The target is a DUF7716 domain-containing protein from an unclassified Acidovorax.

Target sequence: MKNTVTFKQAIEDIEENEGWLYCNTTEKPDENSAAFFYKADLELSPAEEKETRDEFKKSGFQPYLTKEDIEDVIFNLEEQVENPTFNEKLKAIRYFHENDAFIEMDK

Its binding site is largely acidic, with exposed aromatic and aliphatic side chains among the charges. An 84-residue minibinder meets it with its first and third helices.

Starting binder sequence: GRPLTPREQRLVEIYRERFAKLAAEAERFILKNYSGAERAAYLAALEAYRRRFARLEGALGMMKVVRALRKRLDAAQVGGSFLQ

Co-folded model of the target and the binder:
């Protein structure tokens, strides 16, 4: 079983992580949602990897966005908003997940 | 279209590097886990991603192709197909 952190902690520590962010919900995660990063080990067989991911799914976790997706969202947001708050980052991350596009904060 | 700004060119370079690494990773996975006709089909699918990426000039389109290939590799890692 993976040790989980909060969604907020996962985002704040993004530089220290790799792979996919798994969340206990992919329908509007919030700062307190349980989350963890997972990067597949390509030396494992597909059967072994599937067993690992089935354990995640059994525990209620689904892949949400990659580290790179989240970094790109935050980079784009920082071009629009000086020193964005976590809530602004959360809004941008959710928007990207839902729309496959970067949010425009200022209309 | 207009020439890319230095910032746009930097993003394009980032996505080119990300795509190259991901495609190499996908190729290694295919060579390790498949053989014969199935391997050939999956390498052809990967080559289709390379051609699709090579036609692009903008970072947004490149990002979308990188994300698509990443999702395909992710599915393949658990026994899914590289064909779609």
């Amino acid at each position: 079983m993976k040790n989980t952190v909060t969604f907020k902690q996962a985002i704040e520590d993004i530089e220290e992580n790799e792979g996919w962010l798994y969340c206990n919900t992919t329908e509007k995660p919030d700062e307190n949602s349980a989350a963890f990063f997972y990067k597949a080990d390509l030396e494992l067989s597909p059967a072994e990897e599937k067993e690992t991911r089935d354990e995640f799914k059994k525990s209620g976790f689904q892949p949400y966005l990659t580290k790179e997706d989240i970094e790109d969202v935050i980079f784009n947001l920082e071009e629009q908003v000086e020193n964005p708050t976590f809530n602004e980052k959360l809004k941008a991350i959710r928007y990207f997940h839902e729309n496959d596009a970067f949010i425009e904060m200022d209309k | 279209g207009r020439p890319l700004t230095p910032r746009e060119q930097r993003l394009v370079e980032i996505y080119r590097e990300r795509f190259a690494k991901l495609a190499a990773e996908a190729e290694r996975f295919i060579l390790k886990n498949y053989s014969g006709a199935e391997r050939a089909a999956y390498l052809a699918a990967l080559e289709a991603y390379r051609r699709r990426f090579a036609r692009l000039e903008g970072a947004l389109g490149m990002m979308k192709v990188v994300r698509a290939l990443r999702k395909r590799l992710d599915a393949a890692q658990v026994g899914g197909s590289f064909l779609q």

The target's acidic residues here include Glu43, Glu68, Asp69, Asp72, Glu79 and Asp100. Its Trp20, Leu42, Pro46, Phe75, Phe96 and Phe102 offer nonpolar surface, while Lys50 and Arg53 add positive charge.

Every structure and outcome here is computed, and none is measured. Each candidate is made from the best design so far, called the template, and compared with it.

For phenylalanine 29 to tyrosine, in the binder's first helix, the model expects binding to hold. Either ring only grazes the target's Leu42 and Pro46, and the hydroxyl finds no partner. The starting design remains the template.

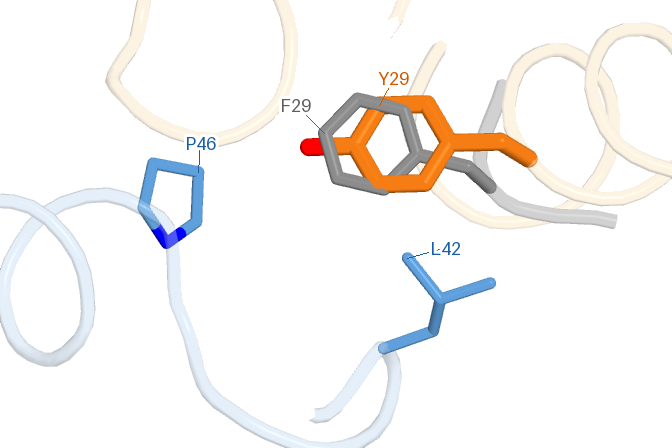
Phenylalanine 29 (old side chain, gray) to tyrosine (new, orange), with the target's Leu42 and Pro46 in blue. The close-ups each come from a single predicted structure, whose polar contacts are dashed; the description keeps to bonds found in a majority of the models.

If the binder is given aspartate 74 to glutamate, in the third helix, it is predicted to bind worse. Both acids pack against and hydrogen-bond to the target's Trp20, and both make a salt bridge and a backbone hydrogen bond with its Arg53. The contacts do not explain the loss, though the extra methylene may fit less comfortably.

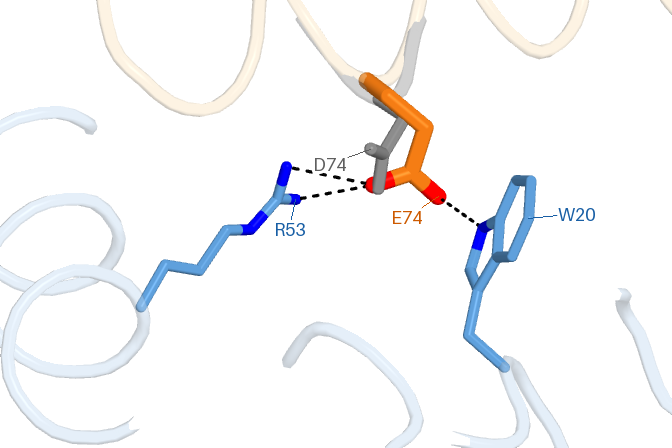
Aspartate 74 to glutamate, beside the target's Trp20 and Arg53.

With arginine 7 to methionine, early in the first helix, the target is expected to find an essentially unchanged partner. Methionine keeps the packing against the target's Glu79 and also reaches Phe75, with no evident benefit. The template keeps arginine.

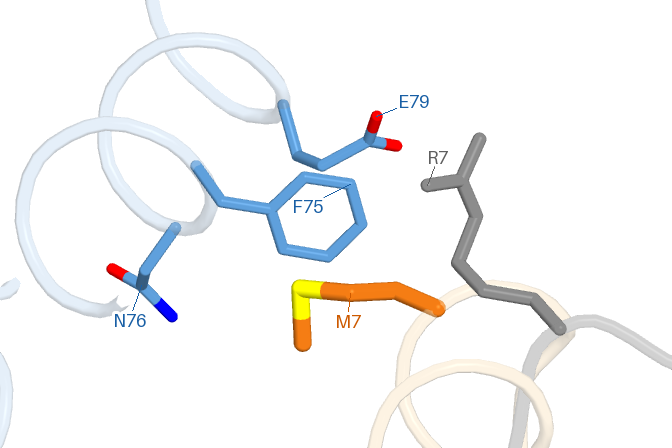
Arginine 7 to methionine, near the target's Phe75 and Glu79.

For the candidate combining arginine 70 to methionine, aspartate 74 to glutamate and valine 78 to methionine, all in the third helix, predicted binding deteriorates. Met70 still lies against the target's Trp20 and Thr66. Glu74 loses the backbone hydrogen bond with target Arg53, and Met78 keeps target Lys50 and Arg53 but leaves Glu49. Glutamate was unfavorable alone, so the methionines need not be responsible.

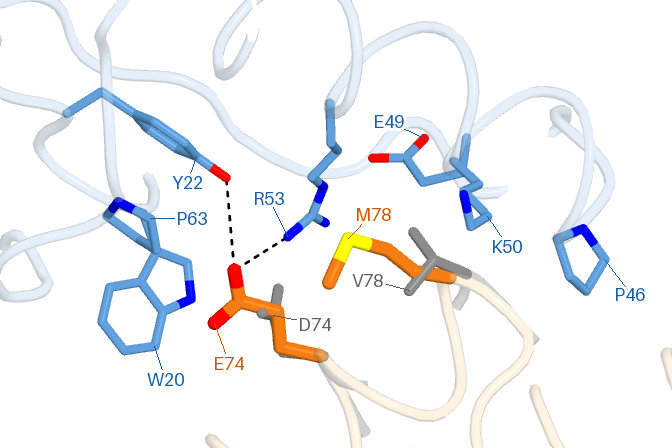
Aspartate 74 to glutamate and valine 78 to methionine, with target residues including Trp20, Glu49, Lys50 and Arg53.

For tyrosine 15 to asparagine, in the first helix, the model expects binding to stay level. The small amide hydrogen-bonds to the target's Asp72 as tyrosine does, suggesting that the ring is dispensable if a donor remains. The template stays as it is.

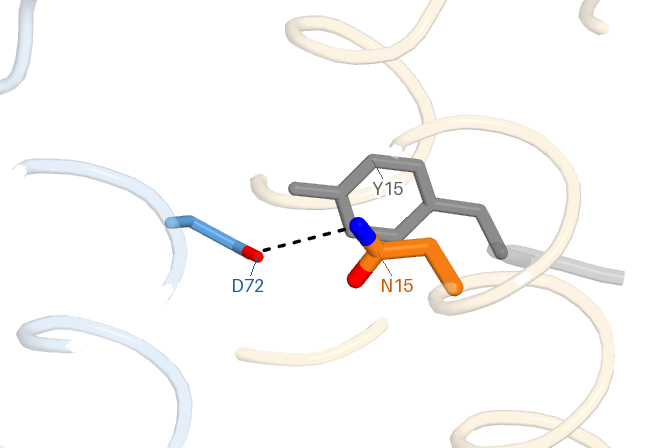
Tyrosine 15 to asparagine, beside the target's Asp72.

Given leucine 11 to isoleucine, arginine 67 to glutamine and valine 78 to tryptophan, the binder is predicted to bind far worse. No reliable bound arrangement emerges, so only the old contacts can guide us. In the template, Leu11 rests on target Phe75, Val78 on Glu49, Lys50 and Arg53, and Arg67 on Phe96 while pairing with Asp69 and Asp100. Neutral glutamine cannot make those salt bridges, and tryptophan may crowd its site, but no single cause is isolated.

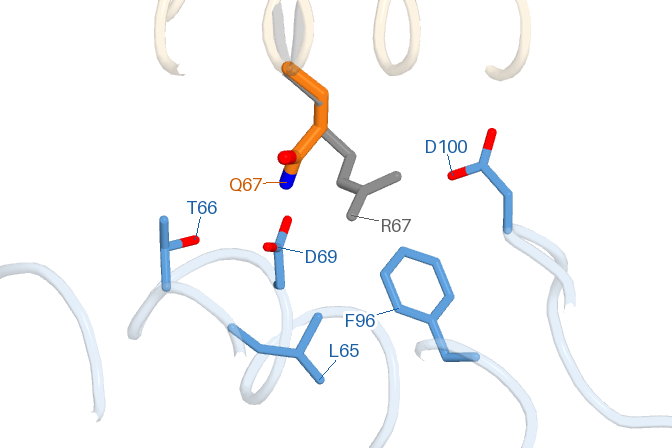
Arginine 67 to glutamine, overlaid on the template's pose near the target's Asp69, Phe96 and Asp100.

If arginine 7 to alanine is introduced, the modelled binder is about as tight a partner as before. Even alanine touches the target's Glu79, so the long, charged side chain appears optional. The mutation is not adopted.

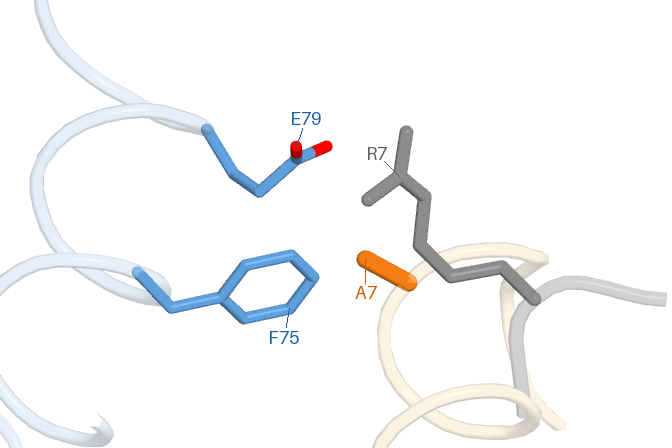
Arginine 7 to alanine, with the target's Phe75 and Glu79.

For the methionine 63 to isoleucine candidate, computed binding weakens. Methionine reaches from the third helix to the target's Phe96, whereas isoleucine makes no lasting contact. A shorter, branched side chain probably cannot span that gap. The binder's Arg7 also loses its packing against target Glu79.

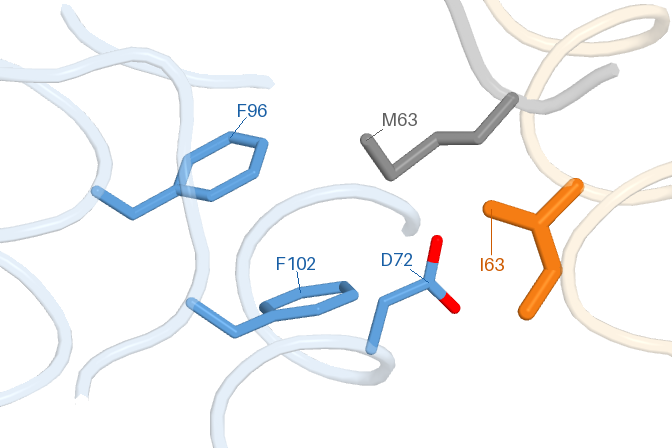
Methionine 63 to isoleucine, near the target's Asp72, Phe96 and Phe102.

For lysine 71 to arginine, in the third helix, the model expects little change. Both side chains are positive and merely brush the target's Trp20, which suggests a peripheral position. The template keeps lysine.

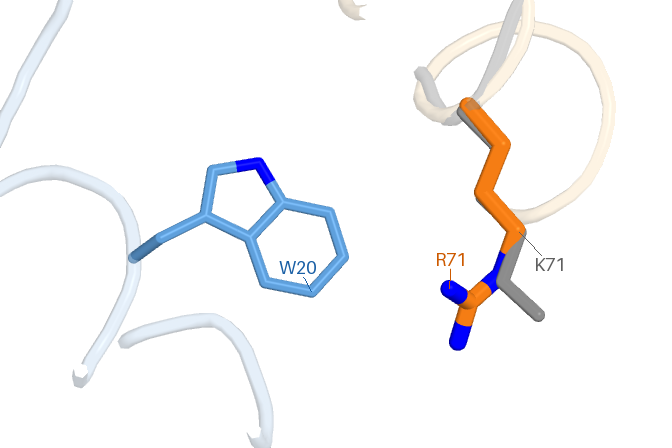
Lysine 71 to arginine, beside the target's Trp20.

If the first helix receives arginine 7 to leucine, tyrosine 15 to isoleucine and phenylalanine 29 to isoleucine, the binder is expected to bind worse. Leu7 still meets target Glu79, and Ile29 settles against target Leu42, but Ile15 cannot hydrogen-bond to target Asp72. That missing bond is a plausible cause, since the tolerated asparagine keeps it, although the three mutations are not separated.

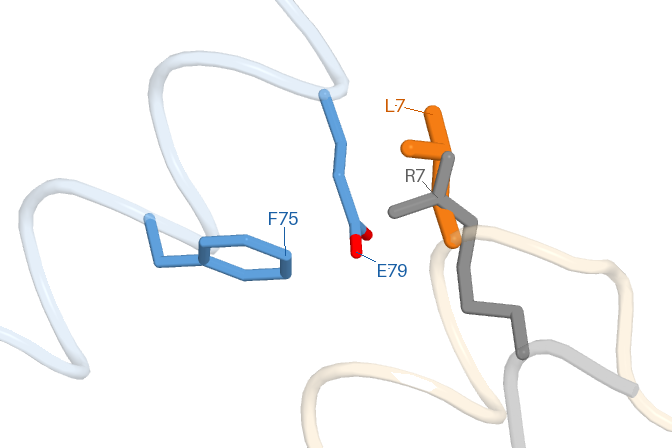
Arginine 7 to leucine, with the target's Phe75 and Glu79.

With tyrosine 15 to arginine, lysine 32 to phenylalanine and glutamine 77 to tyrosine, the target is predicted to find a looser partner. Arg15 gains a salt bridge to target Asp72 and touches Phe102. However, Phe32 gives up lysine's hydrogen bonds to the target backbone at Leu42 and Glu43. In the third helix, Tyr77 lies against target Ala40 and Leu42 but loses the hydrogen bond to Arg53. These polar losses may outweigh the gains.

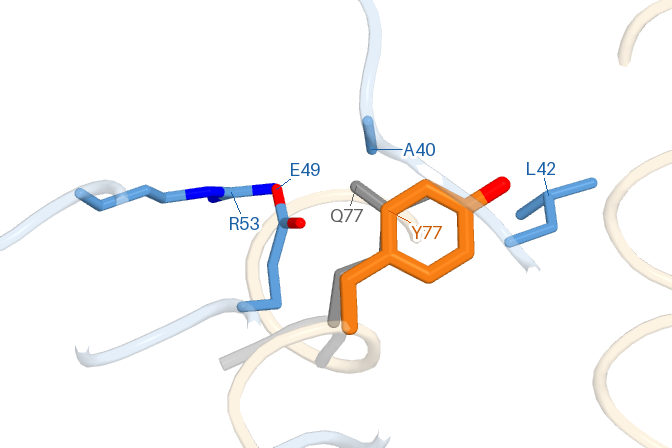
Glutamine 77 to tyrosine, among the target's Ala40, Leu42, Glu49 and Arg53.

For the leucine 11 to proline candidate, predicted binding improves. Leucine leans on the target's Phe75, while proline has no steady partner. Farther along the first helix, Phe29 now packs against target Pro46, and elsewhere Arg70 leaves target Thr66. Proline often bends a helix and might adjust how this one sits, but the local contacts do not explain the gain. This candidate becomes the template.

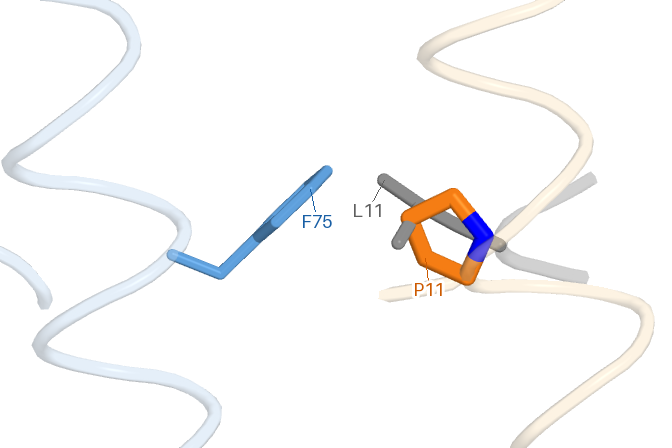
Leucine 11 to proline, near the target's Phe75.

For glutamate 25 to proline, phenylalanine 29 to glutamate and glutamine 77 to asparagine, the model expects binding to fall sharply. The binder docks differently, and these positions lose their contacts with the target's Leu42, Pro46 and Arg53. A mid-helix proline, a charge facing nonpolar surface and a shortened amide could each contribute.

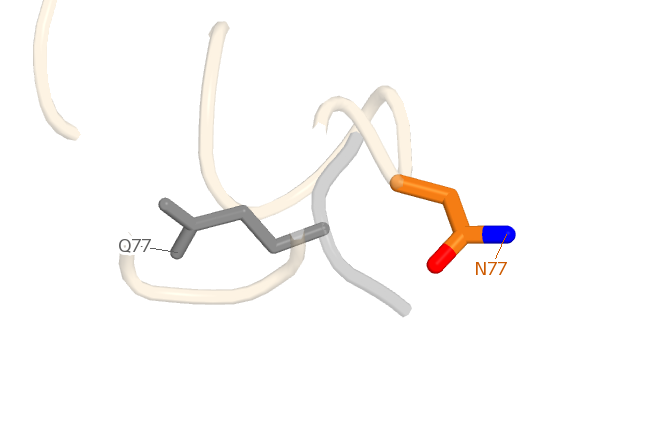
Glutamine 77 to asparagine, with the template overlaid on the new pose and no target residue near enough to draw.

If the binder is given phenylalanine 29 to tyrosine, leucine 31 to arginine and leucine 73 to phenylalanine, it is predicted to bind better. Tyr29 covers the target's Leu42 as well as Pro46. From the third helix, Phe73 also reaches Leu42, where leucine made no steady contact. Position 31 stays off the interface. Two rings around one exposed leucine offer a plausible explanation, but no mutation can take sole credit, and tyrosine alone was neutral in the starting design. All three join Pro11 in the template.

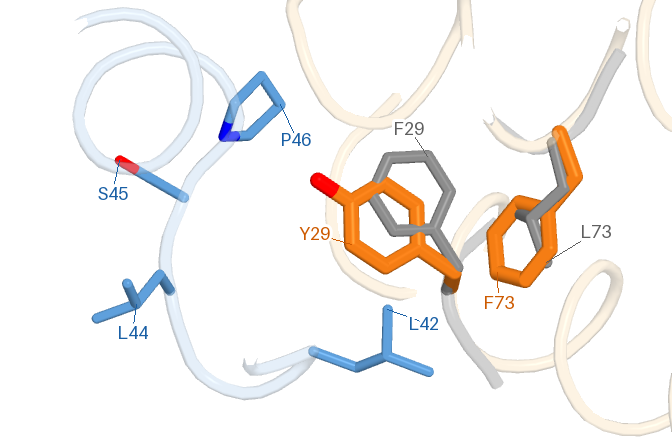
Phenylalanine 29 to tyrosine and leucine 73 to phenylalanine, with the target's Leu42, Leu44, Ser45 and Pro46.

Once arginine 18 to glutamine, tyrosine 29 to glycine and leucine 60 to phenylalanine are introduced, the target is expected to find a far looser partner. In the first helix, Gln18 still touches target Glu68 but trades the salt bridge with Asp72 for a hydrogen bond. Gly29 abandons target Leu42 and Pro46 and may loosen the helix. New contacts, including Phe60 with target Ala101 and a salt bridge from Glu25 to target Lys39, apparently cannot compensate.

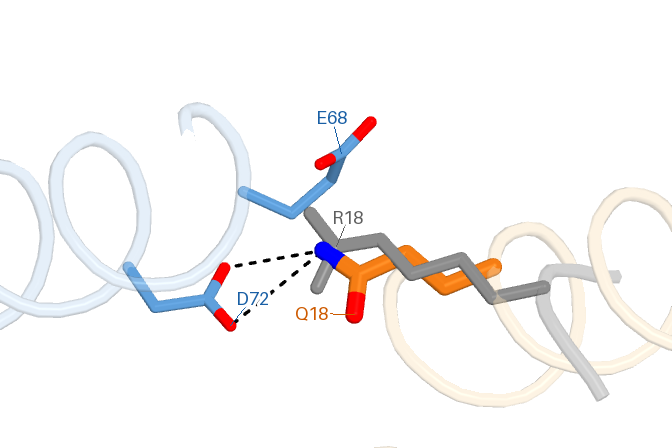
Arginine 18 to glutamine, beside the target's Glu68 and Asp72.

For the candidate with arginine 18 to asparagine, arginine 67 to tyrosine and aspartate 74 to tryptophan, computed binding deteriorates greatly. These positions lose their salt bridges to the target's Asp72, Asp69, Asp100 and Arg53, along with the hydrogen bond to its Trp20. Trp74 spreads over target Trp20, Tyr22, Tyr38 and Arg53, and the binder's Arg70 now pairs with Asp69, but these seem poor substitutes for the original charge pairs.

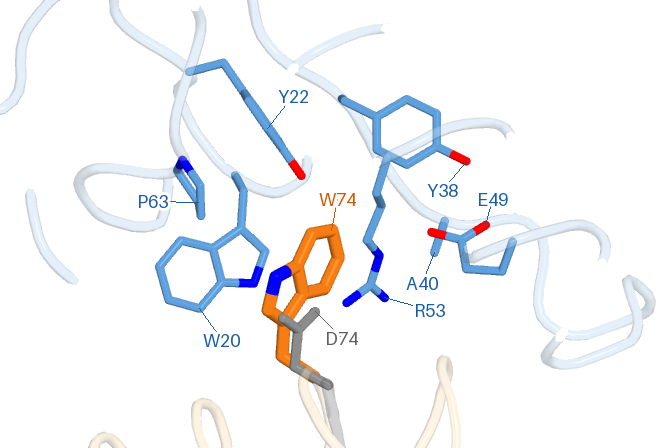
Aspartate 74 to tryptophan, among target residues including Trp20, Tyr22, Tyr38 and Arg53.

The best design overall carries leucine 11 to proline, phenylalanine 29 to tyrosine, leucine 31 to arginine and leucine 73 to phenylalanine. It is predicted to bind far better than the starting design, with a confidently modelled interface.

Final binder sequence: GRPLTPREQRPVEIYRERFAKLAAEAERYIRKNYSGAERAAYLAALEAYRRRFARLEGALGMMKVVRALRKRFDAAQVGGSFLQ

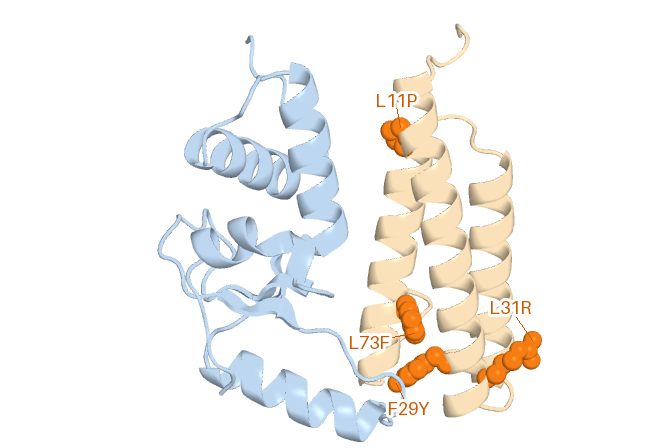
The final complex, with the target pale blue, the binder pale orange and the mutated side chains as orange spheres.

Against this target, the predictions favor matched charges: binder Arg18 facing Asp72, Arg67 facing Asp69 and Asp100, and the short acid Asp74 facing Trp20 and Arg53. They also favor hydrogen-bonding side chains at binder positions 15, 32 and 77, although the evidence for 18, 32, 67 and 77 comes only from combined mutations.

For the nonpolar patches, the preferred binder has a flexible methionine at 63 reaching target Phe96, aromatic rings at 29 and 73 around target Leu42, and a compact valine retained at 78. Proline is favored at 11 for uncertain reasons, while positions 7 and 71 tolerate the single mutations tried. The predictions argue against lengthening the acid at 74 or placing isoleucine at 63, and against combinations that strip the ring from 29 or exchange salt bridges and hydrogen bonds for bulk.